# Redesigning an antibody Fv against a bacterial HMA domain

The surface in question is a compact patch on a small bacterial protein, an HMA domain. One helix, together with the loop leading into it, supplies most of the patch, and the end of a second helix and a nearby loop complete it. HMA domains are best known for binding metal ions through a pair of cysteines, and here both cysteines lie under the antibody.

The character of the patch is mixed. Methionines and cysteines make an oily center, while histidine, aspartate and glutamate offer polar and charged partners around it. Structures and outcomes alike were computed, not measured: every effect described below rests on how a structure prediction model scored the interface.

Target, HMA domain-containing protein: MTKYTLVVDGMMCGMCESHVNDAVRKAFPVKKVTSSHSRKQTVVVAEEPIDEARLRQVIDATGYTVQSVSCEPYEKKGLFSWGK

Starting antibody, heavy and light variable domains: VH: EVQLVESGGGVVQPGRSLRLSCAASEFSERVPGMHWVRQAPGKGLEWVALIFARDGVKYYADSVKGRFTISRDNSKNTLYLQMNSLRAEDTAVYYCARIYSPDGSSNYYAIVWGQGTTVTVSS VL: EIVMTQSPAFMSATPGDKVNISCKASQDIGADLNWYQQKPGEAAIFIIQEASILQPGISPRFSGSGYGTDFTLTINNIESEDAAYYFCLQLKSFPLTFGGGTKVEIK

Backbone model:
Amino acid sequence: MTKYTLVVDGMMCGMCESHVNDAVRKAFPVKKVTSSHSRKQTVVVAEEPIDEARLRQVIDATGYTVQSVSCEPYEKKGLFSWGK
Amino acid sequence: EVQLVESGGGVVQPGRSLRLSCAASEFSERVPGMHWVRQAPGKGLEWVALIFARDGVKYYADSVKGRFTISRDNSKNTLYLQMNSLRAEDTAVYYCARIYSPDGSSNYYAIVWGQGTTVTVSS
Amino acid sequence: EIVMTQSPAFMSATPGDKVNISCKASQDIGADLNWYQQKPGEAAIFIIQEASILQPGISPRFSGSGYGTDFTLTINNIESEDAAYYFCLQLKSFPLTFGGGTKVEIK
């Protein structure tokens, strides 16, 4: 699995977080997506690699701004921490 | 200042349809969410629906899901609420509302409300 | 659906009183709660953002507190102009839900 961590500017509340999460879920077969407006962060976990340029486009289309994307191999050993 | 003007309310029988409109005086703000909110006589506020302008993503209250459709015509700066299969409990004043956040000013959300349009569903 | 339970449903206050209005969420909403004031025949006015952030143009007699499930709107030195309905709104998850409202009357 691959974990994508995005820095996203412009989210202001849980409503904005849901907006980003649902946009990602609609566009990609993700295992998990979570967003935090206080941390300016969206985390996407996918079983198959996804195109980072498309991921950025999908999130930018919501009207929020992707400032950076990083990815790393992800192993489901532990749980996501609370609020991630 | 953004001004919102609702129209299309009226008196109709149960099972009928109405289409509400909301004209906005200005349209350009960061990531605008446009809402319909209603208030039944003598009751509190109820959120009805939201459409995000950039990507058209929509959300509905469970009480209206499947019967109401929110939409937006970007070329006319107009928000719509198509209300089908109206019920007596849909009787309310319907407000159009915009939630947006001015950037960097410590004011994250401002809600601009219209004056409302009245829908009465009665036999 | 997150149920917002607001109390009291109504109260009478005397000018100068300190008034507390409670909203309780059926599940953890963090700080994603707004407060609104609505006078009869008028559109609602936004007073508190994210549980505690006072909006521009709103009297500093208003304040908000809380996190998670328990939230309080406080009106210090209440004045006759504060007579209104007050509502909370959770913005944590869809569907967005309001509290039932509190009618505040001033004697």

Residues are numbered sequentially along each chain, not by an antibody scheme. In the starting model, heavy-chain Phe52, Asp55 and Val57 met target His19, and heavy-chain Tyr59 hydrogen-bonded to target Asp22. Heavy-chain Leu50 and light-chain Leu91, Phe94 and Leu96 gathered around target Met15. This was the working design at the outset.

## Heavy-chain Tyr108 to valine, light-chain Glu50 to valine, light-chain Leu91 to aspartate

This design put valine in place of heavy-chain Tyr108, which had no steady target contact, and valine in place of light-chain Glu50, which hydrogen-bonded to target His37. Aspartate replaced light-chain Leu91, which packed on target Cys13 and Met15 and paired backbone to backbone with Gly14 and Met15.

The predicted effect of the three swaps was binding neither stronger nor weaker, so the working design stayed as it was. Asp91 kept its predecessor's contacts, and light-chain Asp32 gained a hydrogen bond to target His37. That bond may have made up for the one lost with Glu50.

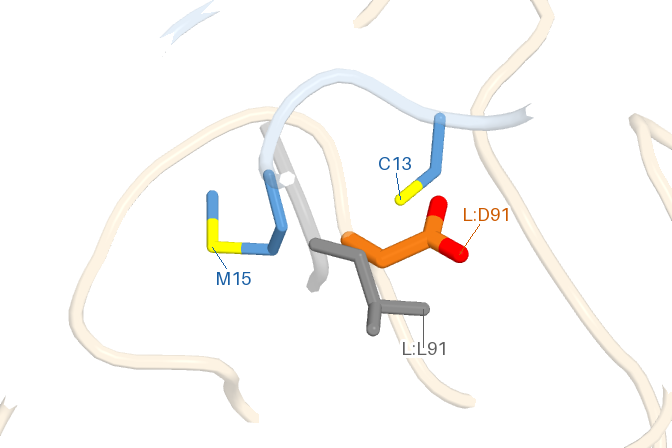
Aspartate in place of light-chain Leu91, near target Cys13 and Met15, with the old side chain in gray, the new one in orange and the target in blue. The close-ups each come from a single predicted structure, whose polar contacts are dashed; a bond that most other predictions lack is treated as absent in the text.

## Heavy-chain Phe52 to methionine, heavy-chain Arg54 to valine, light-chain Phe94 to tyrosine

Three contact residues changed together. Heavy-chain Phe52 packed against target His19, heavy-chain Arg54 lay on target Thr62 and Gly63, and light-chain Phe94 covered target Met15 and Ser18.

Once methionine, valine and tyrosine were introduced at these positions, the binder became, by prediction, a weaker one, and the working design was kept. The model did not settle on a trustworthy arrangement, so there are no new contacts to read, and the loss cannot be assigned to any one swap.

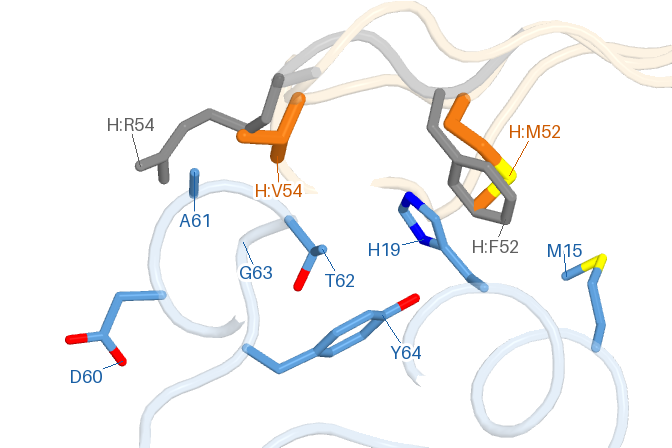
Valine in place of heavy-chain Arg54 and methionine in place of heavy-chain Phe52, with target His19, Thr62 and Gly63 among the residues drawn.

## Heavy-chain Phe52 to histidine

Here histidine alone replaced heavy-chain Phe52, the ring packed on target His19.

The predicted effect of the swap on binding was strongly negative, and the working design did not change. Again the modelled placement was too uncertain to show what the new residue touched. Histidine is smaller and more polar than phenylalanine, which may suit this contact poorly.

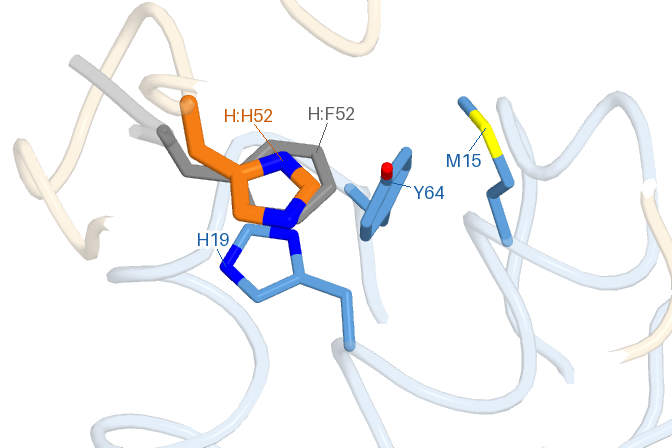
Histidine in place of heavy-chain Phe52, with target Met15, His19 and Tyr64.

## Heavy-chain Val57 to serine, light-chain Asp32 to valine, light-chain Glu50 to methionine

Heavy-chain Val57 packed on target His19. Light-chain Asp32 packed on target Cys13 and hydrogen-bonded to the backbone of Gly14, though its negative charge also sat close to that of target Glu17. Light-chain Glu50 hydrogen-bonded to target His37.

The likely effect of exchanging them for serine, valine and methionine was a predicted weakening of binding, so the working design carried on unchanged. No reliable interface was modelled. Valine and methionine cannot make the side-chain hydrogen bonds that Asp32 and Glu50 had made, which may have contributed, but the three swaps were not separated.

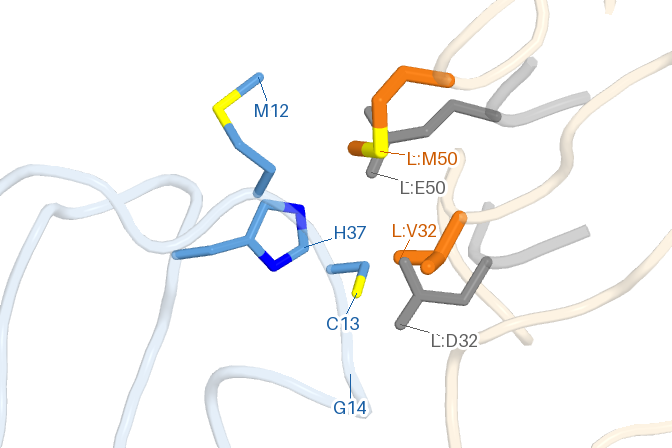
Valine in place of light-chain Asp32 and methionine in place of light-chain Glu50, with target Met12, Cys13, Gly14 and His37.

## Heavy-chain Phe52 to tyrosine, heavy-chain Asp55 to tyrosine, light-chain Leu91 to alanine

Tyrosine replaced both heavy-chain Phe52, packed on target His19, and heavy-chain Asp55, which packed on and hydrogen-bonded to the same histidine. Alanine replaced light-chain Leu91, with its packing on target Cys13 and Met15 and its backbone pairing.

Once these swaps were in, the binder was predicted to become much weaker, and the working design stood. The new contacts could not be placed with confidence. Any of the three could have been responsible; this design alone does not say which.

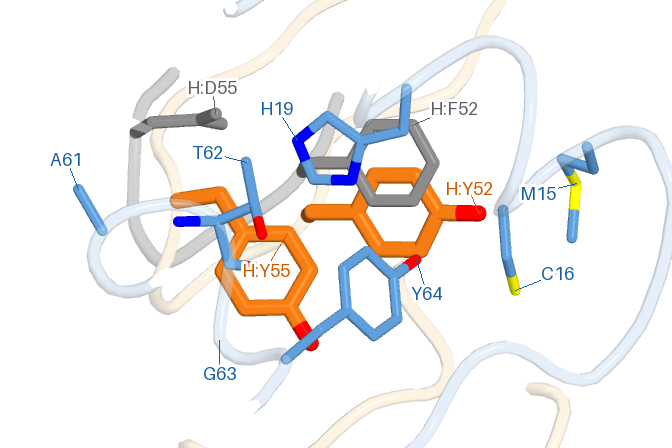
Tyrosine in place of heavy-chain Asp55 and of heavy-chain Phe52, laid onto the earlier design's pose, with target Met15, His19 and Thr62 among the residues drawn.

## Heavy-chain Arg54 to glycine

Heavy-chain Arg54 packed on target Thr62 and Gly63. Glycine took its place, removing the whole side chain.

The predicted effect on binding was positive, and the glycine version became the working design. Gly54 only grazed target Ala61, Thr62 and Gly63. Elsewhere, heavy-chain His35 now packed on target Met15 and Ser106 on Gly10, while light-chain Asp32 lost its packing on Cys13. The arginine's contacts had included no acidic partner, so its charge may have been a cost at this spot.

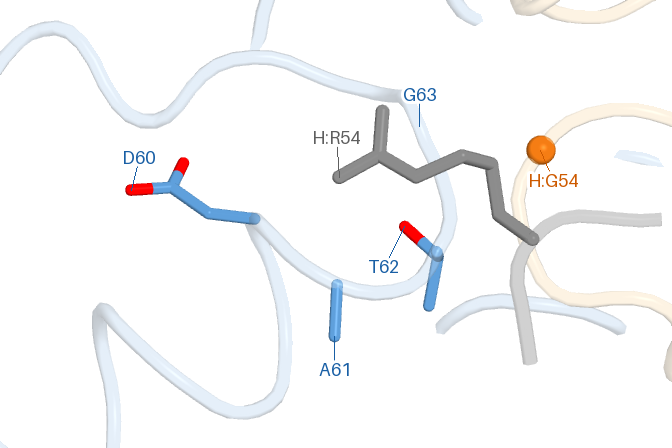
Glycine in place of heavy-chain Arg54, with target Asp60, Ala61, Thr62 and Gly63.

## Heavy-chain Asp55 to tyrosine

Tyrosine now replaced heavy-chain Asp55 by itself. In the working design the aspartate hydrogen-bonded to target His19 and packed on both His19 and Thr62.

The likely effect of this swap was a large predicted loss of binding strength, and the working design was retained. The model gave no dependable view of the tyrosine's surroundings. The change removed a negative charge next to a histidine and added bulk, and either could plausibly hurt.

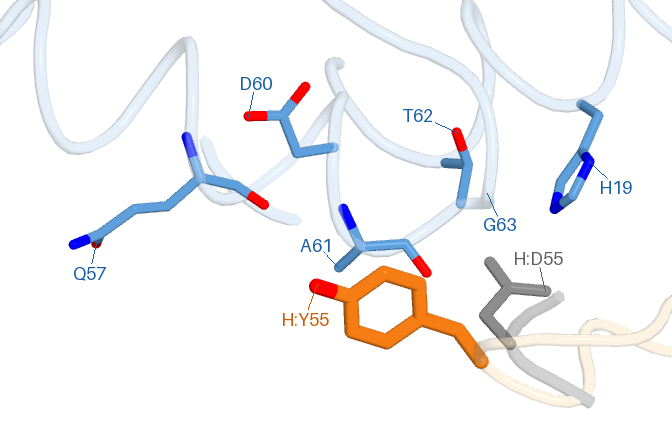
Tyrosine in place of heavy-chain Asp55, laid onto the earlier design's pose, with target His19, Ala61 and Thr62 among the residues drawn.

## Heavy-chain Pro32 to leucine

Heavy-chain Pro32 had no steady contact with the target. Leucine replaced it.

Once leucine was introduced, the binder became a tighter one by prediction, and this version was carried forward. Leu32 packed on target Met12, Cys16 and Tyr64, although heavy-chain His35 let go of Met15. An oily side chain meeting largely oily neighbors is the probable reason.

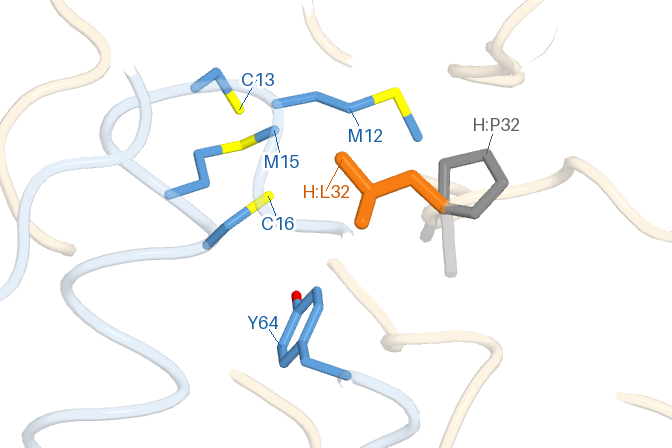
Leucine in place of heavy-chain Pro32, with target Met12, Cys16 and Tyr64 among the residues drawn.

## Heavy-chain Leu32 to threonine, heavy-chain Ser105 to glutamate, heavy-chain Ser106 to threonine

Threonine replaced the new heavy-chain Leu32, which packed on target Met12, Cys16 and Tyr64. Glutamate replaced Ser105, which touched Met12 lightly, and threonine replaced Ser106, which brushed Met11, Met12 and Lys40.

The predicted effect of the trio on binding was negative, leaving the working design in place. Thr32 held on to Met12 only, and Glu105 had no steady contact, while Thr106 packed on target Gly10 and Met12. The shrunken contact at position 32 may explain the loss, though the other swaps came with it.

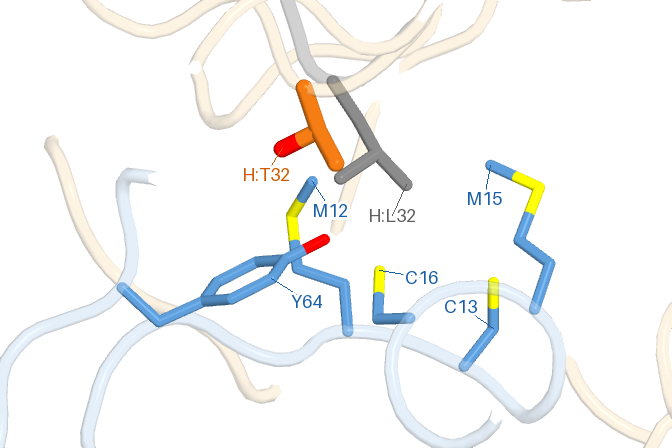
Threonine in place of heavy-chain Leu32, with target Met12, Cys16 and Tyr64 among the residues drawn.

## Heavy-chain Gly33 to phenylalanine, heavy-chain Gly104 to serine, heavy-chain Ile111 to valine

None of these three heavy-chain residues had a steady target contact. Phenylalanine replaced Gly33, serine replaced Gly104 and valine replaced Ile111.

The likely effect of the set was a predicted gain in binding strength, and all three swaps entered the working design. Phe33 packed on target Cys13 and Met15, while Ser104 and Val111 still touched nothing steadily. Light-chain Leu91 gained a backbone hydrogen bond with Gly14, and heavy-chain Leu50 and Ile99 lost their packing on Met15. The aromatic ring on an oily patch is the likeliest source of the gain, but it was not tested alone.

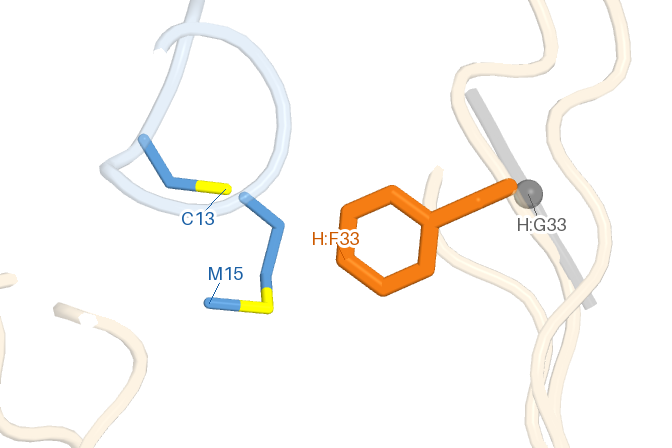
Phenylalanine in place of heavy-chain Gly33, with target Cys13 and Met15.

## Heavy-chain Phe52 to histidine, on the new background

Histidine returned in place of heavy-chain Phe52, which by now packed on both target Met15 and His19.

Once it was introduced, the binder was again predicted to be far weaker, and the working design held. This time the contacts were readable: His52 packed on and hydrogen-bonded to target His19 and Tyr64, but no longer packed on Met15. Heavy-chain Phe33 moved from Cys13 to Cys16, and light-chain Leu91 lost its backbone bond with Gly14. The new polar contacts apparently did not repay the lost oily one.

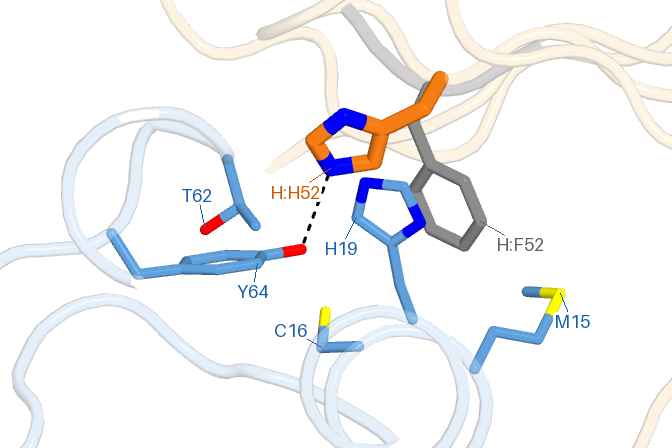
Histidine in place of heavy-chain Phe52, with target Met15, His19 and Tyr64 among the residues drawn.

## Heavy-chain Gly54 to phenylalanine, light-chain Leu91 to tyrosine, light-chain Phe94 to glycine

Heavy-chain Gly54 grazed target Ala61, Thr62 and Gly63. Light-chain Leu91 packed on target Met15 and paired through its backbone with Gly14 and Met15, and light-chain Phe94 packed on Met15 and Ser18. Phenylalanine, tyrosine and glycine replaced them in turn.

The predicted effect on binding was negative, so the working design was left alone. Phe54 packed on all three of its neighbors, and light-chain Lys92 gained a salt bridge with target Glu17. Against that, Tyr91 lost the bond with Gly14 and Gly94 barely reached Met15. Those light-chain losses may have outweighed the gains.

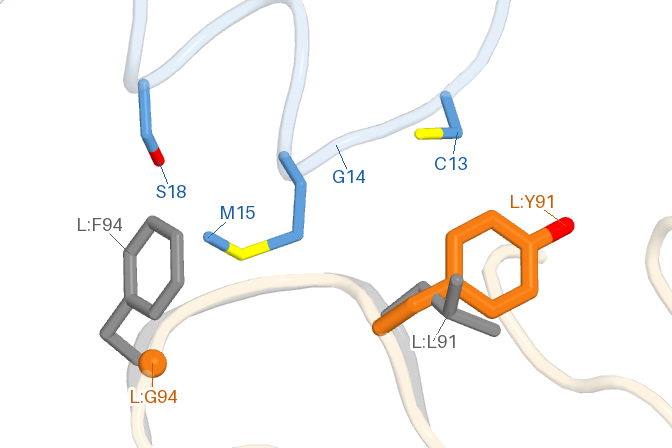
Tyrosine in place of light-chain Leu91 and glycine in place of light-chain Phe94, with target Cys13, Gly14, Met15 and Ser18.

## Heavy-chain Asp55 to threonine

Threonine replaced heavy-chain Asp55, which hydrogen-bonded to target His19 and packed on His19 and Thr62.

The likely effect was again a large predicted loss of binding strength, and the aspartate stayed in the working design. Yet Thr55 kept every one of those contacts; the visible loss was light-chain Phe94's packing on Ser18. Contacts alone do not account for so large a drop. The missing negative charge beside a histidine is one possible reason.

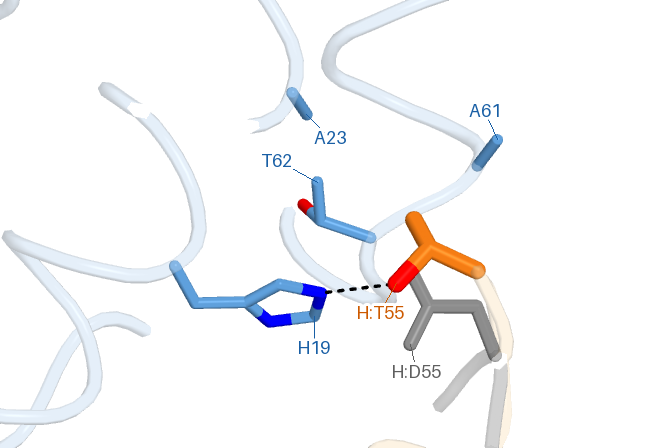
Threonine in place of heavy-chain Asp55, with target His19, Ala23, Ala61 and Thr62.

## Light-chain Phe94 to isoleucine

Isoleucine replaced light-chain Phe94, which packed on target Met15 and Ser18.

Once this swap was made, the binder became a weaker one by prediction, and the working design kept its phenylalanine. Ile94 still packed on Met15 but missed Ser18, and light-chain Leu91 lost its backbone bond with Gly14. The smaller, non-aromatic side chain probably covers less of this surface.

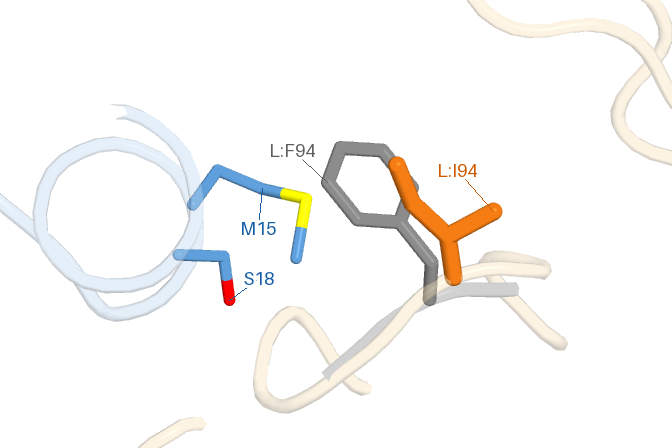
Isoleucine in place of light-chain Phe94, with target Met15 and Ser18.

## Heavy-chain Val57 to serine

Serine replaced heavy-chain Val57, whose contact with target His19 was by now slight.

The predicted effect on binding was neutral, and the working design kept its valine. Ser57 touched His19 just as lightly. With so little contact at stake, side-chain polarity probably matters little here.

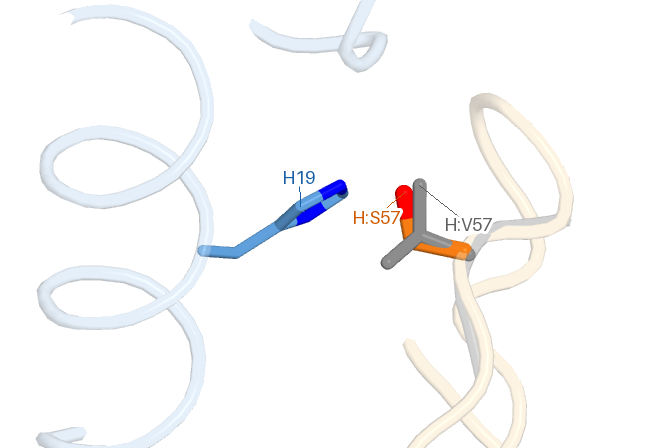
Serine in place of heavy-chain Val57, with target His19.

## Heavy-chain Phe52 to threonine

Threonine replaced heavy-chain Phe52, packed on target Met15 and His19.

The likely effect was binding predicted to be much weaker, so the phenylalanine remained in the working design. Thr52 packed on His19 but not Met15. As with histidine, heavy-chain Phe33 shifted from Cys13 to Cys16 and light-chain Leu91 lost its bond with Gly14. A small, partly polar side chain seems a poor substitute for the ring.

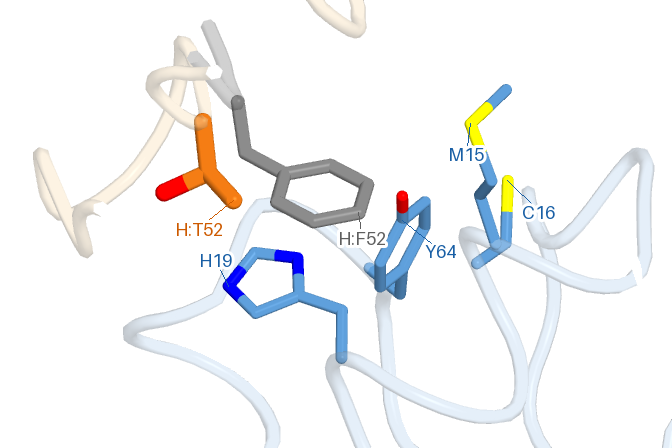
Threonine in place of heavy-chain Phe52, with target Met15, Cys16, His19 and Tyr64.

## Heavy-chain Gly54 to valine, heavy-chain Ala110 to serine, light-chain Leu96 to isoleucine

Valine replaced heavy-chain Gly54, which grazed target Ala61, Thr62 and Gly63. Serine replaced heavy-chain Ala110, which had no steady contact, and isoleucine replaced light-chain Leu96, which packed on target Met15.

Once the three were introduced, the binder became a tighter one by prediction, and they joined the working design. Val54 packed on Thr62 and Gly63, Ile96 held Met15, and heavy-chain Phe52 added packing on Cys16. Valine's modest oily surface may have helped, but the swaps were not separated.

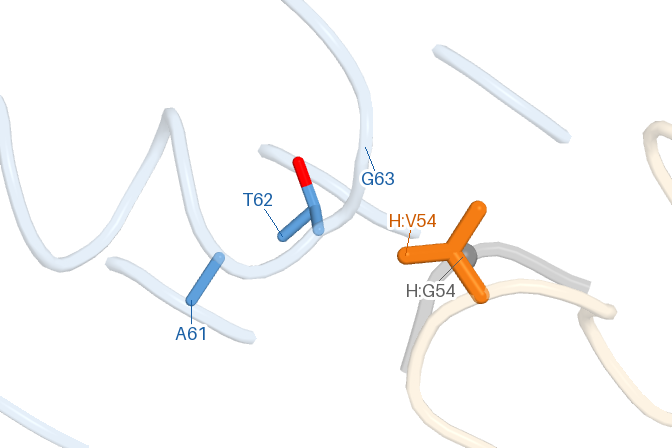
Valine in place of heavy-chain Gly54, with target Ala61, Thr62 and Gly63.

## Heavy-chain Asp55 to glycine, light-chain Ser93 to threonine, light-chain Phe94 to tyrosine

Glycine replaced heavy-chain Asp55, which packed on and hydrogen-bonded to target His19. Threonine replaced light-chain Ser93, which touched Met15 lightly, and tyrosine replaced light-chain Phe94, packed on Met15 and Ser18.

The predicted effect on binding was strongly negative, and the working design was not altered. Gly55 had no steady contact. Tyr94 kept its packing and added a hydrogen bond to target Asp22, while light-chain Leu91 lost its packing on Met15. Losing the aspartate's charge and hydrogen bond is a plausible cause, though not an isolated one.

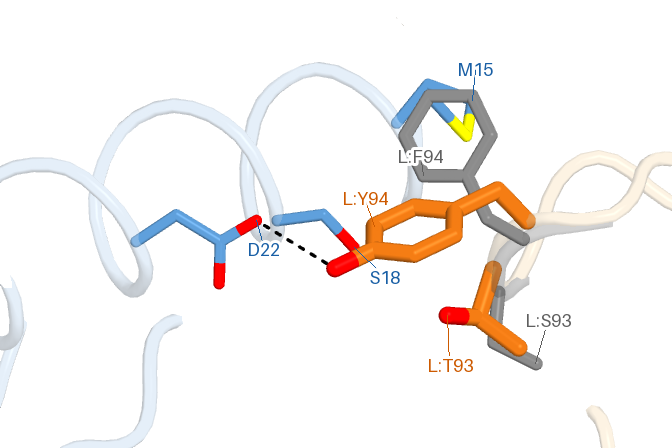
Tyrosine in place of light-chain Phe94 and threonine in place of light-chain Ser93, with target Met15, Ser18 and Asp22.

## The best design

The overall best was the design that brought in heavy-chain Val54 and Ser110 and light-chain Ile96, on top of heavy-chain Leu32, Phe33, Ser104 and Val111. It was predicted to bind far better than the starting antibody, with a confidently modelled interface.

Best design, heavy and light variable domains: VH: EVQLVESGGGVVQPGRSLRLSCAASEFSERVLFMHWVRQAPGKGLEWVALIFAVDGVKYYADSVKGRFTISRDNSKNTLYLQMNSLRAEDTAVYYCARIYSPDSSSNYYSVVWGQGTTVTVSS VL: EIVMTQSPAFMSATPGDKVNISCKASQDIGADLNWYQQKPGEAAIFIIQEASILQPGISPRFSGSGYGTDFTLTINNIESEDAAYYFCLQLKSFPITFGGGTKVEIK

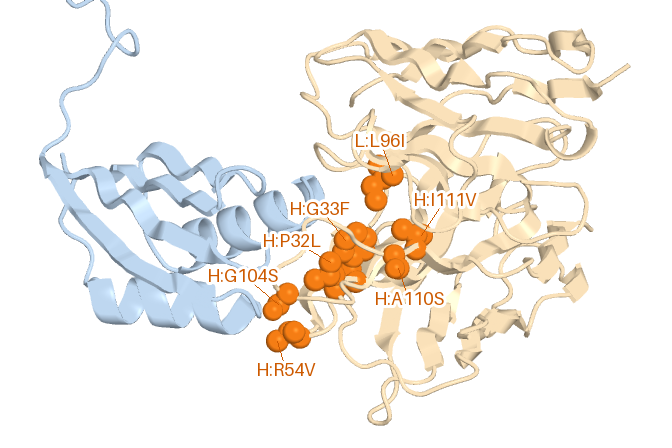
The whole final complex, with the target in pale blue, the binder in pale orange and the side chains that differ from the start as orange spheres.

## What this target wants from a binder

The predictions favor an oily, partly aromatic center over target Met15 and its cysteines. Heavy-chain position 52 wants phenylalanine: histidine and threonine were each predicted to cost a great deal on their own. Light-chain position 94 also favors phenylalanine; isoleucine alone was worse, and tyrosine and glycine appeared only in losing combinations. Leucine at heavy-chain position 32 helped by itself, and phenylalanine at position 33 probably helped.

Beside target His19, heavy-chain position 55 should stay aspartate. Tyrosine and threonine each scored far worse alone, and threonine did so with its contacts intact, so a hydrogen bond there does not seem to be enough.

Facing target Thr62 and Gly63, heavy-chain position 54 is better without arginine. Glycine was a clear predicted gain, and valine may be better still, though it came with other swaps. Heavy-chain position 57 tolerates serine or valine.

The roles of light-chain positions 32, 50 and 91 remain unresolved, because they changed only in company. The cautious course is to keep their hydrogen bonds to target Gly14, Met15 and His37, and to avoid trading the oily center for polar contacts.